Biochemist: How does a binder grip an exposed strand edge where greasy side chains lie among charges of both signs? That is the problem at this site on a putative single-stranded DNA-binding protein from a viral metagenome.

The target sequence: MPSLNKWEIIGHLGSEPEMRFTPSGAPVTSFNIATNYGYGERKETVWARVTCWNKQAEFANQYGSKGSLARVEGEARMTSYENKEGETRYNLELTAREVMFLDKRKQEETTEDEGEF

The starting minibinder, of 85 residues: SLSELEELEEEVRELIKLLREEGIEVERSLDPNDDGETYELEITPEDKDGNPWAFFRDDITAEELPEAFRNAIKLLKFVLEEARR

This is the structural model for those sequences.
């Protein structure tokens, strides 16, 4: 059966990339990215946890920083866990296949809203 | 297609020339992966002050190379516009 799972977003990193190694030595880097859904007064922030593997992991760790503007494309999945109160919580996860860092020259803290991430 | 890929590679070369005129050096590499079936593409423009931009895509099949290059061109055009402001 044919399938396509491709999710592409542009957003800002909400955390520093964190690189770790699996027991077999494979590098993995993760970070949170924030993008928007909707417009105007109904605009909502959408958070995704991005996971990068192997050379992609090294790349993201080298070039990414908290607050970086990035375009990420990869496969999407929803994961879940139960908190201490037995409530199901969901995470939107993106396994990156392509990453692009699009920082503006010398742009750091740009808006009041971004200070609350 | 092969013809589309050749056109895209020419466009990348032209964009790199234009970026160099603006003082931006571009490192790029297209390397085969160990599986013999896929490639990785990396493009990292950097201005004279060391402010980098970056593009990386892995696991690219031959059929996907044109798409990967089209996306890399988006970065190069973005950087060129930034440089000309």

Structural biologist: The binder pairs its third strand with the target backbone at R97, V99 and F101, while its second strand and second helix add side-chain contacts. All structures and binding effects here are predicted, not measured.

Biochemist: With that design as the template, what do N71Y and L75F do in the second helix?

Structural biologist: Binder N71 hydrogen-bonds to target E98, and L75 rests on target M100. Predicted affinity is far lower. Y71 lies against target R71 and M100 without that hydrogen bond, while F75 reaches target M100 and L102. This mutant cannot separate their effects.

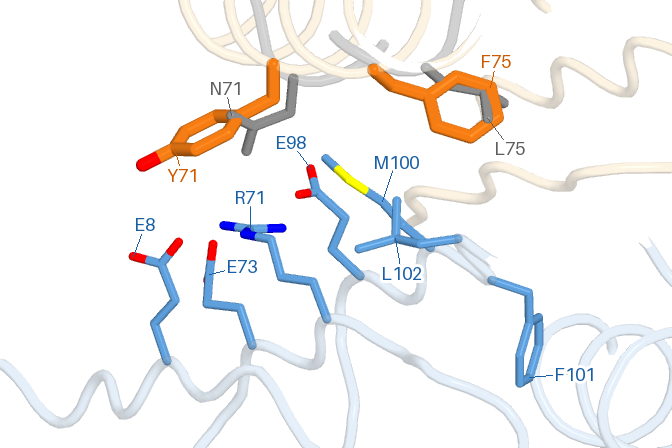
N71Y and L75F near target R71, E98, M100 and L102, with old side chains gray, new ones orange and target residues blue. The close-ups each come from a single predicted structure, whose polar contacts are dashed; only those that persist from model to model count as bonds in the text.

Biochemist: And N71Y alone, replacing that partner of target E98?

Structural biologist: Predicted affinity again decreases sharply, so this mutation suffices for a large loss. The model cannot place the mutant reliably, but a small polar amide probably suits E98 better than a bulky ring does.

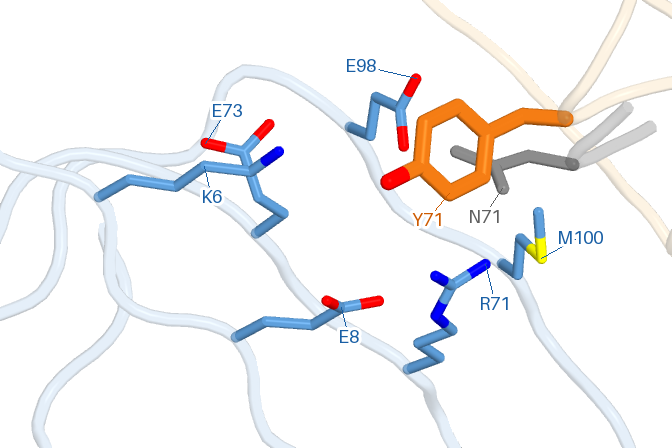
N71Y near target R71, E98 and M100.

Biochemist: What about K74E, on the same helix?

Structural biologist: Binder K74 sits near target R71, positive beside positive. Predicted affinity increases, and this mutant becomes the template. E74 forms a salt bridge with that arginine, presumably turning repulsion into attraction.

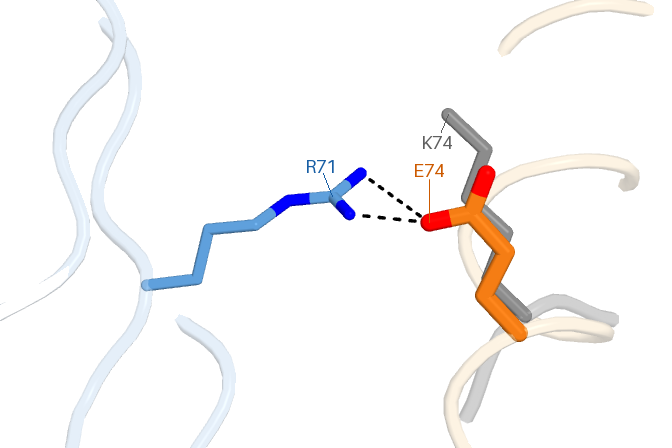
K74E beside target R71.

Biochemist: How do P52A and L75I fare on that background?

Structural biologist: The binder's loop residue P52 touches target D103, and L75 touches target M100. The mutant is inferior by the score. A52 meets target Y63 and Q107 and makes a backbone hydrogen bond with target R105, while I75 keeps M100. Those contacts don't explain the loss; a looser loop or isoleucine's weaker preference for helices might.

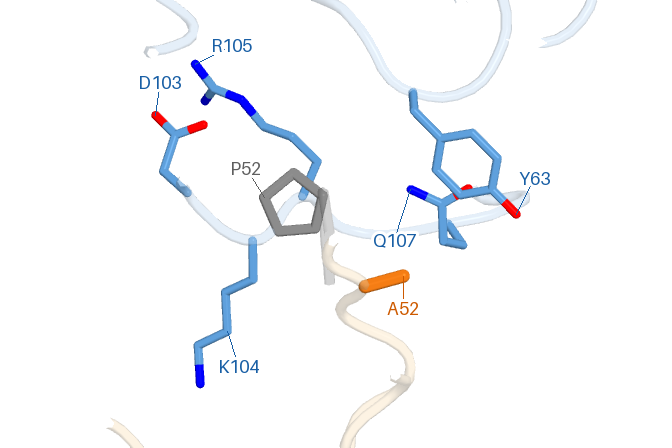
P52A near target Y63, D103, R105 and Q107.

Biochemist: What happens with E42K and I60Y?

Structural biologist: E42, on the binder's second strand, lies against target F59, and I60, in a loop, only grazes target R97. By the model, this mutant is much less likely to bind. No dependable arrangement emerges. Added positive charge near target K55 could be responsible, as could the larger loop residue.

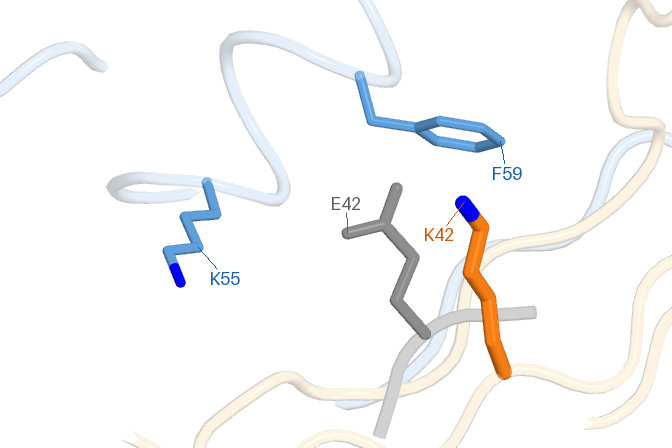
E42K near target K55 and F59.

Biochemist: And E64F?

Structural biologist: E64, on the binder's second helix, forms a salt bridge with target R97. Predicted affinity decreases. F64 finds no lasting partner, and binder D59 loses its backbone hydrogen bond to R97. A large nonpolar ring probably suits this charged neighborhood less well than an acid.

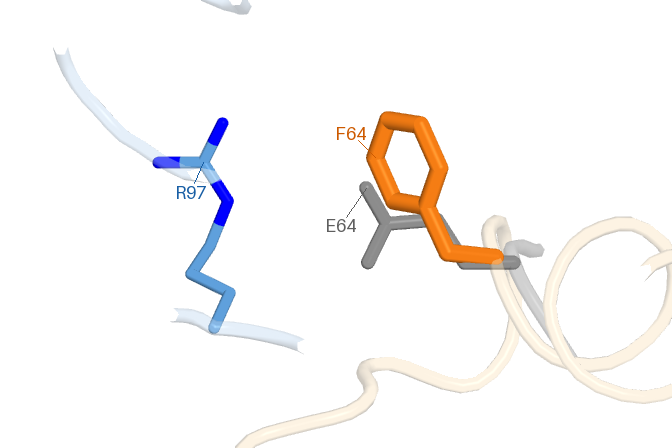
E64F beside target R97.

Biochemist: What do F55H and R57E do to the third strand?

Structural biologist: Binder F55 covers target E98 and M100, while R57 forms salt bridges with target E73 and E98, despite having target R97 nearby. Predicted affinity is much lower. The new contacts are uncertain, but I suspect that an acid facing two acids, a poorer cover for methionine, or both are to blame.

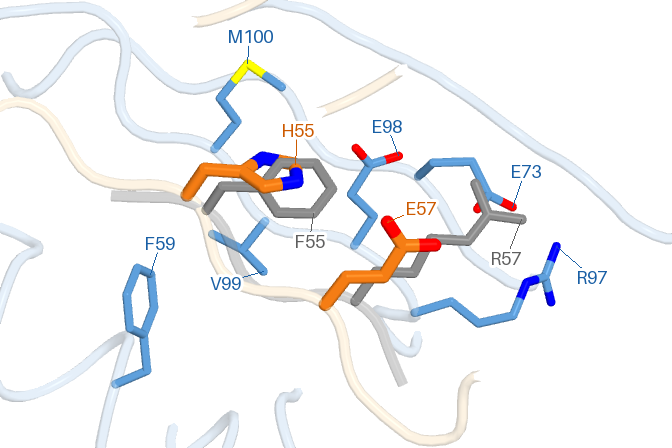
F55H and R57E near target E73, R97, E98 and M100.

Biochemist: How about F56V with I60R?

Structural biologist: Binder F56 nestles against K55, Q56 and F59 of the target helix, and its backbone pairs with target V99. I60 skims target R97. The mutant is far inferior by the score, and its placement is unresolved. Valine may be too short to reach the helix, and arginine may repel R97.

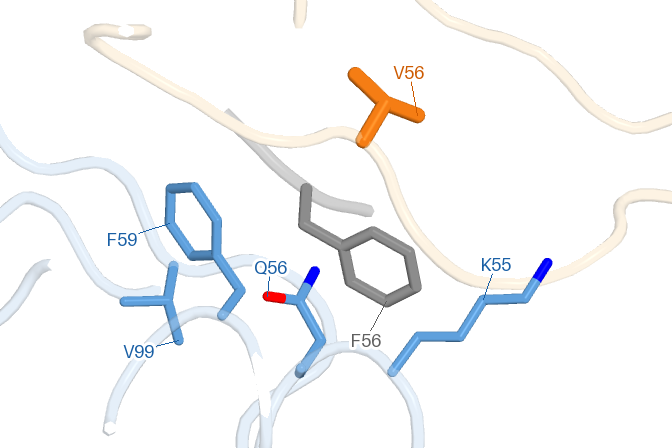
F56V near target K55, Q56, F59 and V99.

Biochemist: Back on the second helix, what comes of E64D and E67Q?

Structural biologist: Binder E64 and E67 form salt bridges with target R97 and K6, respectively. Predicted affinity is about the same, and the template stays. Neither new side chain holds a steady contact, and binder D59 again loses its bond to R97. These links therefore seem dispensable, which suggests that the cost of E64F has more to do with the ring than with the missing bridge.

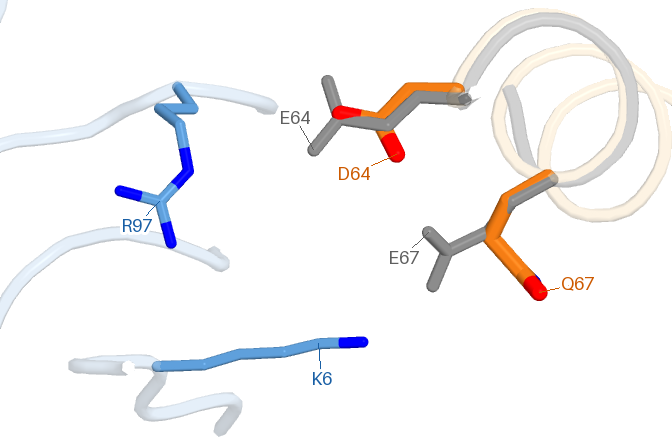
E67Q and E64D near target K6 and R97.

Biochemist: And F56Y with D59Y?

Structural biologist: Binder F56, against the target helix, changes along with the loop residue D59, whose backbone bonds to target R97. Predicted affinity decreases greatly. Y56 retains the helix contacts and strand pairing, whereas Y59 hydrogen-bonds to target N54 instead. Since the previous mutant does without the R97 bond, the cause may be a bulky ring replacing an acid in the loop, or the new hydroxyl at 56.

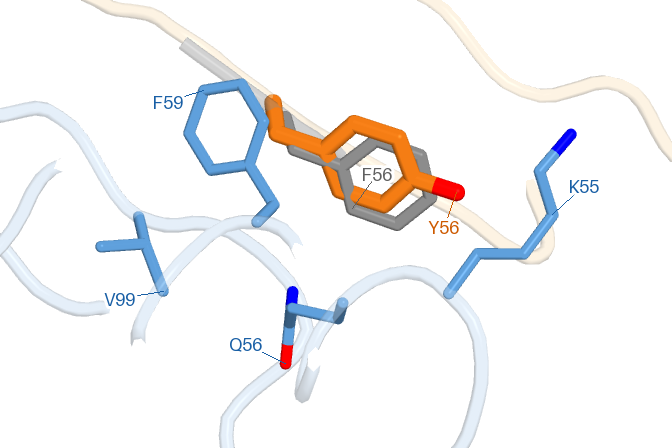
F56Y near target K55, Q56, F59 and V99.

Biochemist: What is the effect of E42H and E67R?

Structural biologist: Binder E42 leans on target F59, and E67 pairs with target K6. The score is essentially unchanged, so neither mutation is kept. H42 still meets F59, while R67 sits near the like charge of K6 but bridges to target E73. That repulsion and attraction may roughly cancel.

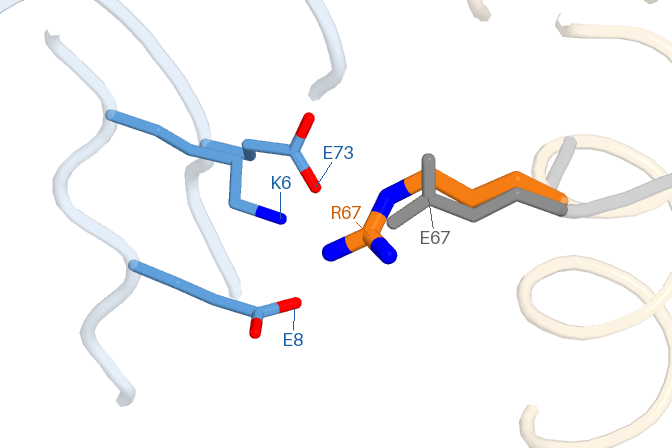
E67R near target K6, E8 and E73.

Biochemist: How do F56M and F78Y turn out?

Structural biologist: Binder F56 lies against target K55, Q56 and F59, and F78, on the second helix, against target L102. Predicted affinity is higher, and both mutations join K74E in the template. M56 and Y78 preserve those contacts, and the pairing with target V99 holds. Binder N51 also gains contact with target K106 and a hydrogen bond to the backbone of Q107. Flexible methionine may fit the helix more comfortably than a ring, but neither mutation can be credited alone.

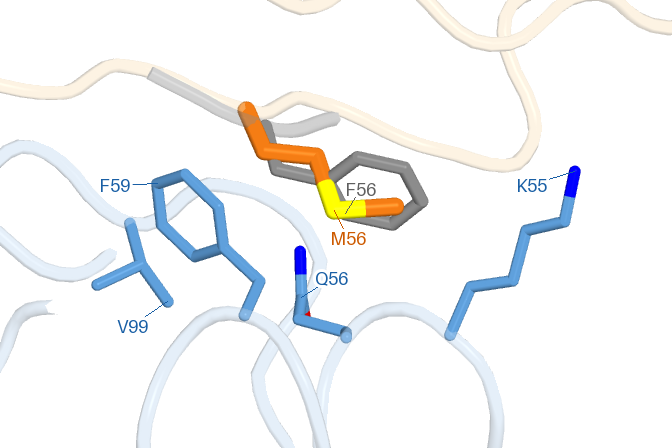
F56M near target K55, Q56, F59 and V99.

Biochemist: What about W53F and R57G?

Structural biologist: The binder's loop residue W53 lies along target L102, D103 and K104 and hydrogen-bonds to the backbone of L102. R57 bridges target E73 and E98. The model makes this mutant far less likely to bind. F53 merely brushes target F101, G57 has only glancing contacts, and binder P52 loses its hold on target R105. Phenylalanine lacks tryptophan's hydrogen-bond donor, and glycine offers neither charge nor strand stiffness, so both could contribute.

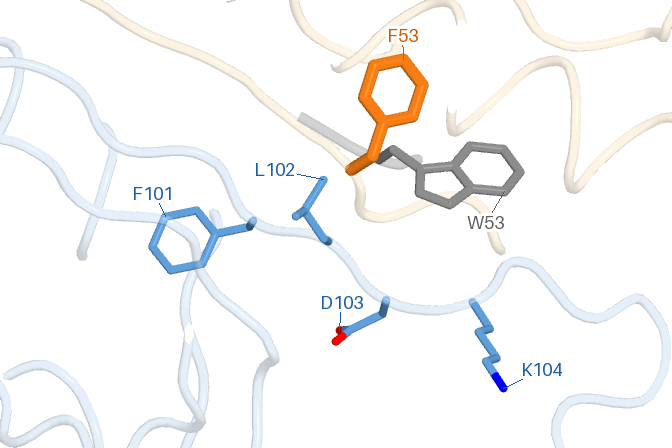
W53F near target F101, L102, D103 and K104.

Biochemist: And F55L with E67W?

Structural biologist: Binder F55 spans target E98 and M100, and E67 has its salt bridge with target K6. By the score, the mutant is greatly inferior. L55 reaches only M100, and W67 hardly meets target K6 and E73. Binder R57 and N71 pick up contacts with target R97 and R71, respectively, apparently without making up for the smaller side chain at 55 or a large ring with little to rest on.

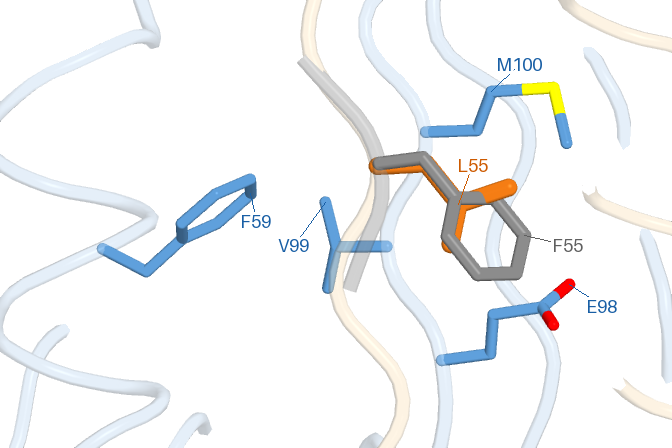
F55L near target E98, V99 and M100.

Biochemist: What does A54M do?

Structural biologist: A54, on the binder's third strand, sits against target F59 and Y63 and pairs with the backbone of target F101. Predicted affinity is much lower. M54 keeps all this and also presses on F101, but binder T44 loses target Y63, and N51 loses target K106. The longer side chain probably crowds a tight space and displaces its neighbors.

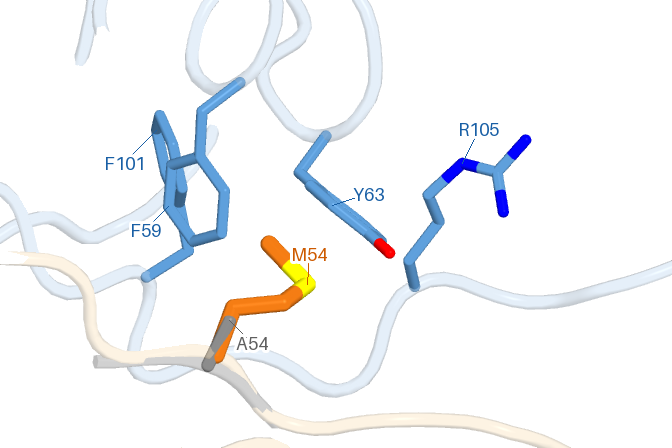
A54M near target F59, Y63 and F101.

Biochemist: How about M56W and L75V?

Structural biologist: Binder M56 fits against target K55, Q56 and F59, and L75 against target M100. Predicted affinity decreases steeply, and the model settles on no trustworthy structure. Tryptophan may be too bulky beside the helix, or valine too short to cover M100.

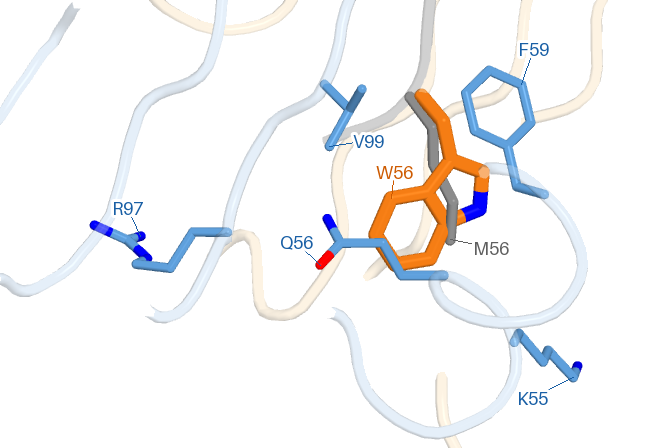
M56W near target K55, Q56, F59 and V99.

Biochemist: And T44I with L75F?

Structural biologist: T44, on the binder's second strand, touches target Y63, while L75 touches target M100. This mutant is more likely to bind, by the model, and becomes the template. I44 stays on Y63, and F75 covers target L102 as well as M100. Binder A54 now packs against target F101, and Y78 hydrogen-bonds to the backbone of L102. Fuller nonpolar packing is the likely reason, though each mutation's share is unknown. It also fits N71Y being the trouble in the earlier pairing with L75F.

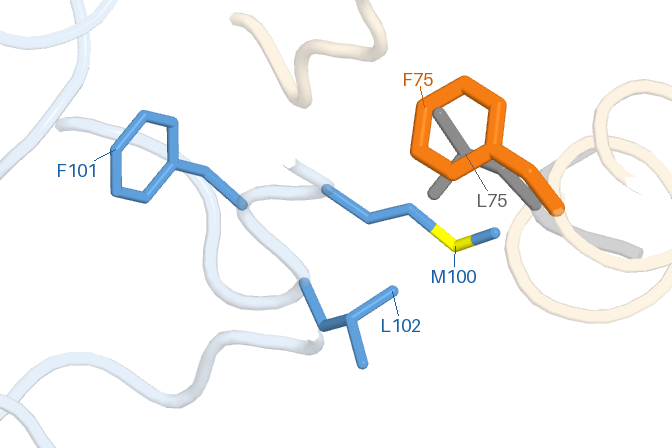
L75F near target M100, F101 and L102.

Biochemist: Which design comes out best overall?

Structural biologist: That one, carrying T44I, F56M, K74E, L75F and F78Y. It is far superior to the start by the score, and its interface is predicted with confidence.

Its sequence: SLSELEELEEEVRELIKLLREEGIEVERSLDPNDDGETYELEIIPEDKDGNPWAFMRDDITAEELPEAFRNAIEFLKYVLEEARR

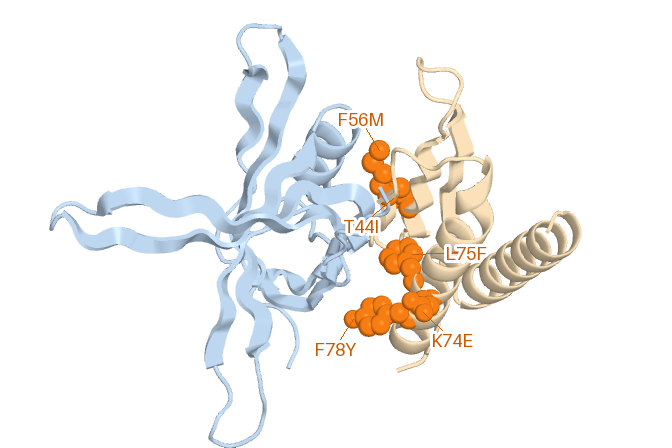
The final complex, with the target pale blue, the binder pale orange and the side chains that differ from the start as orange spheres.

Biochemist: So what does this target want from a binder?

Structural biologist: The predictions favor a strand paired with the target backbone from R97 to F101. Along that stretch of the binder, they prefer tryptophan at 53, a small residue at 54, phenylalanine at 55 over target E98 and M100, methionine at 56 against the target helix, and arginine at 57 facing target E73 and E98. On the binder's second helix, they favor asparagine at 71 for target E98, an acid at 74 for target R71, and aromatic rings at 75 and 78 over the target's M100 and L102 patch. Isoleucine at 44 appears to suit target Y63, while the salt bridges from 64 and 67 seem optional.

The clearest things to avoid, by the model, are bulk at binder positions 54 and 71, a nonpolar ring at 64 and a positive charge at 74. The other preferences rest on paired mutations and are less certain.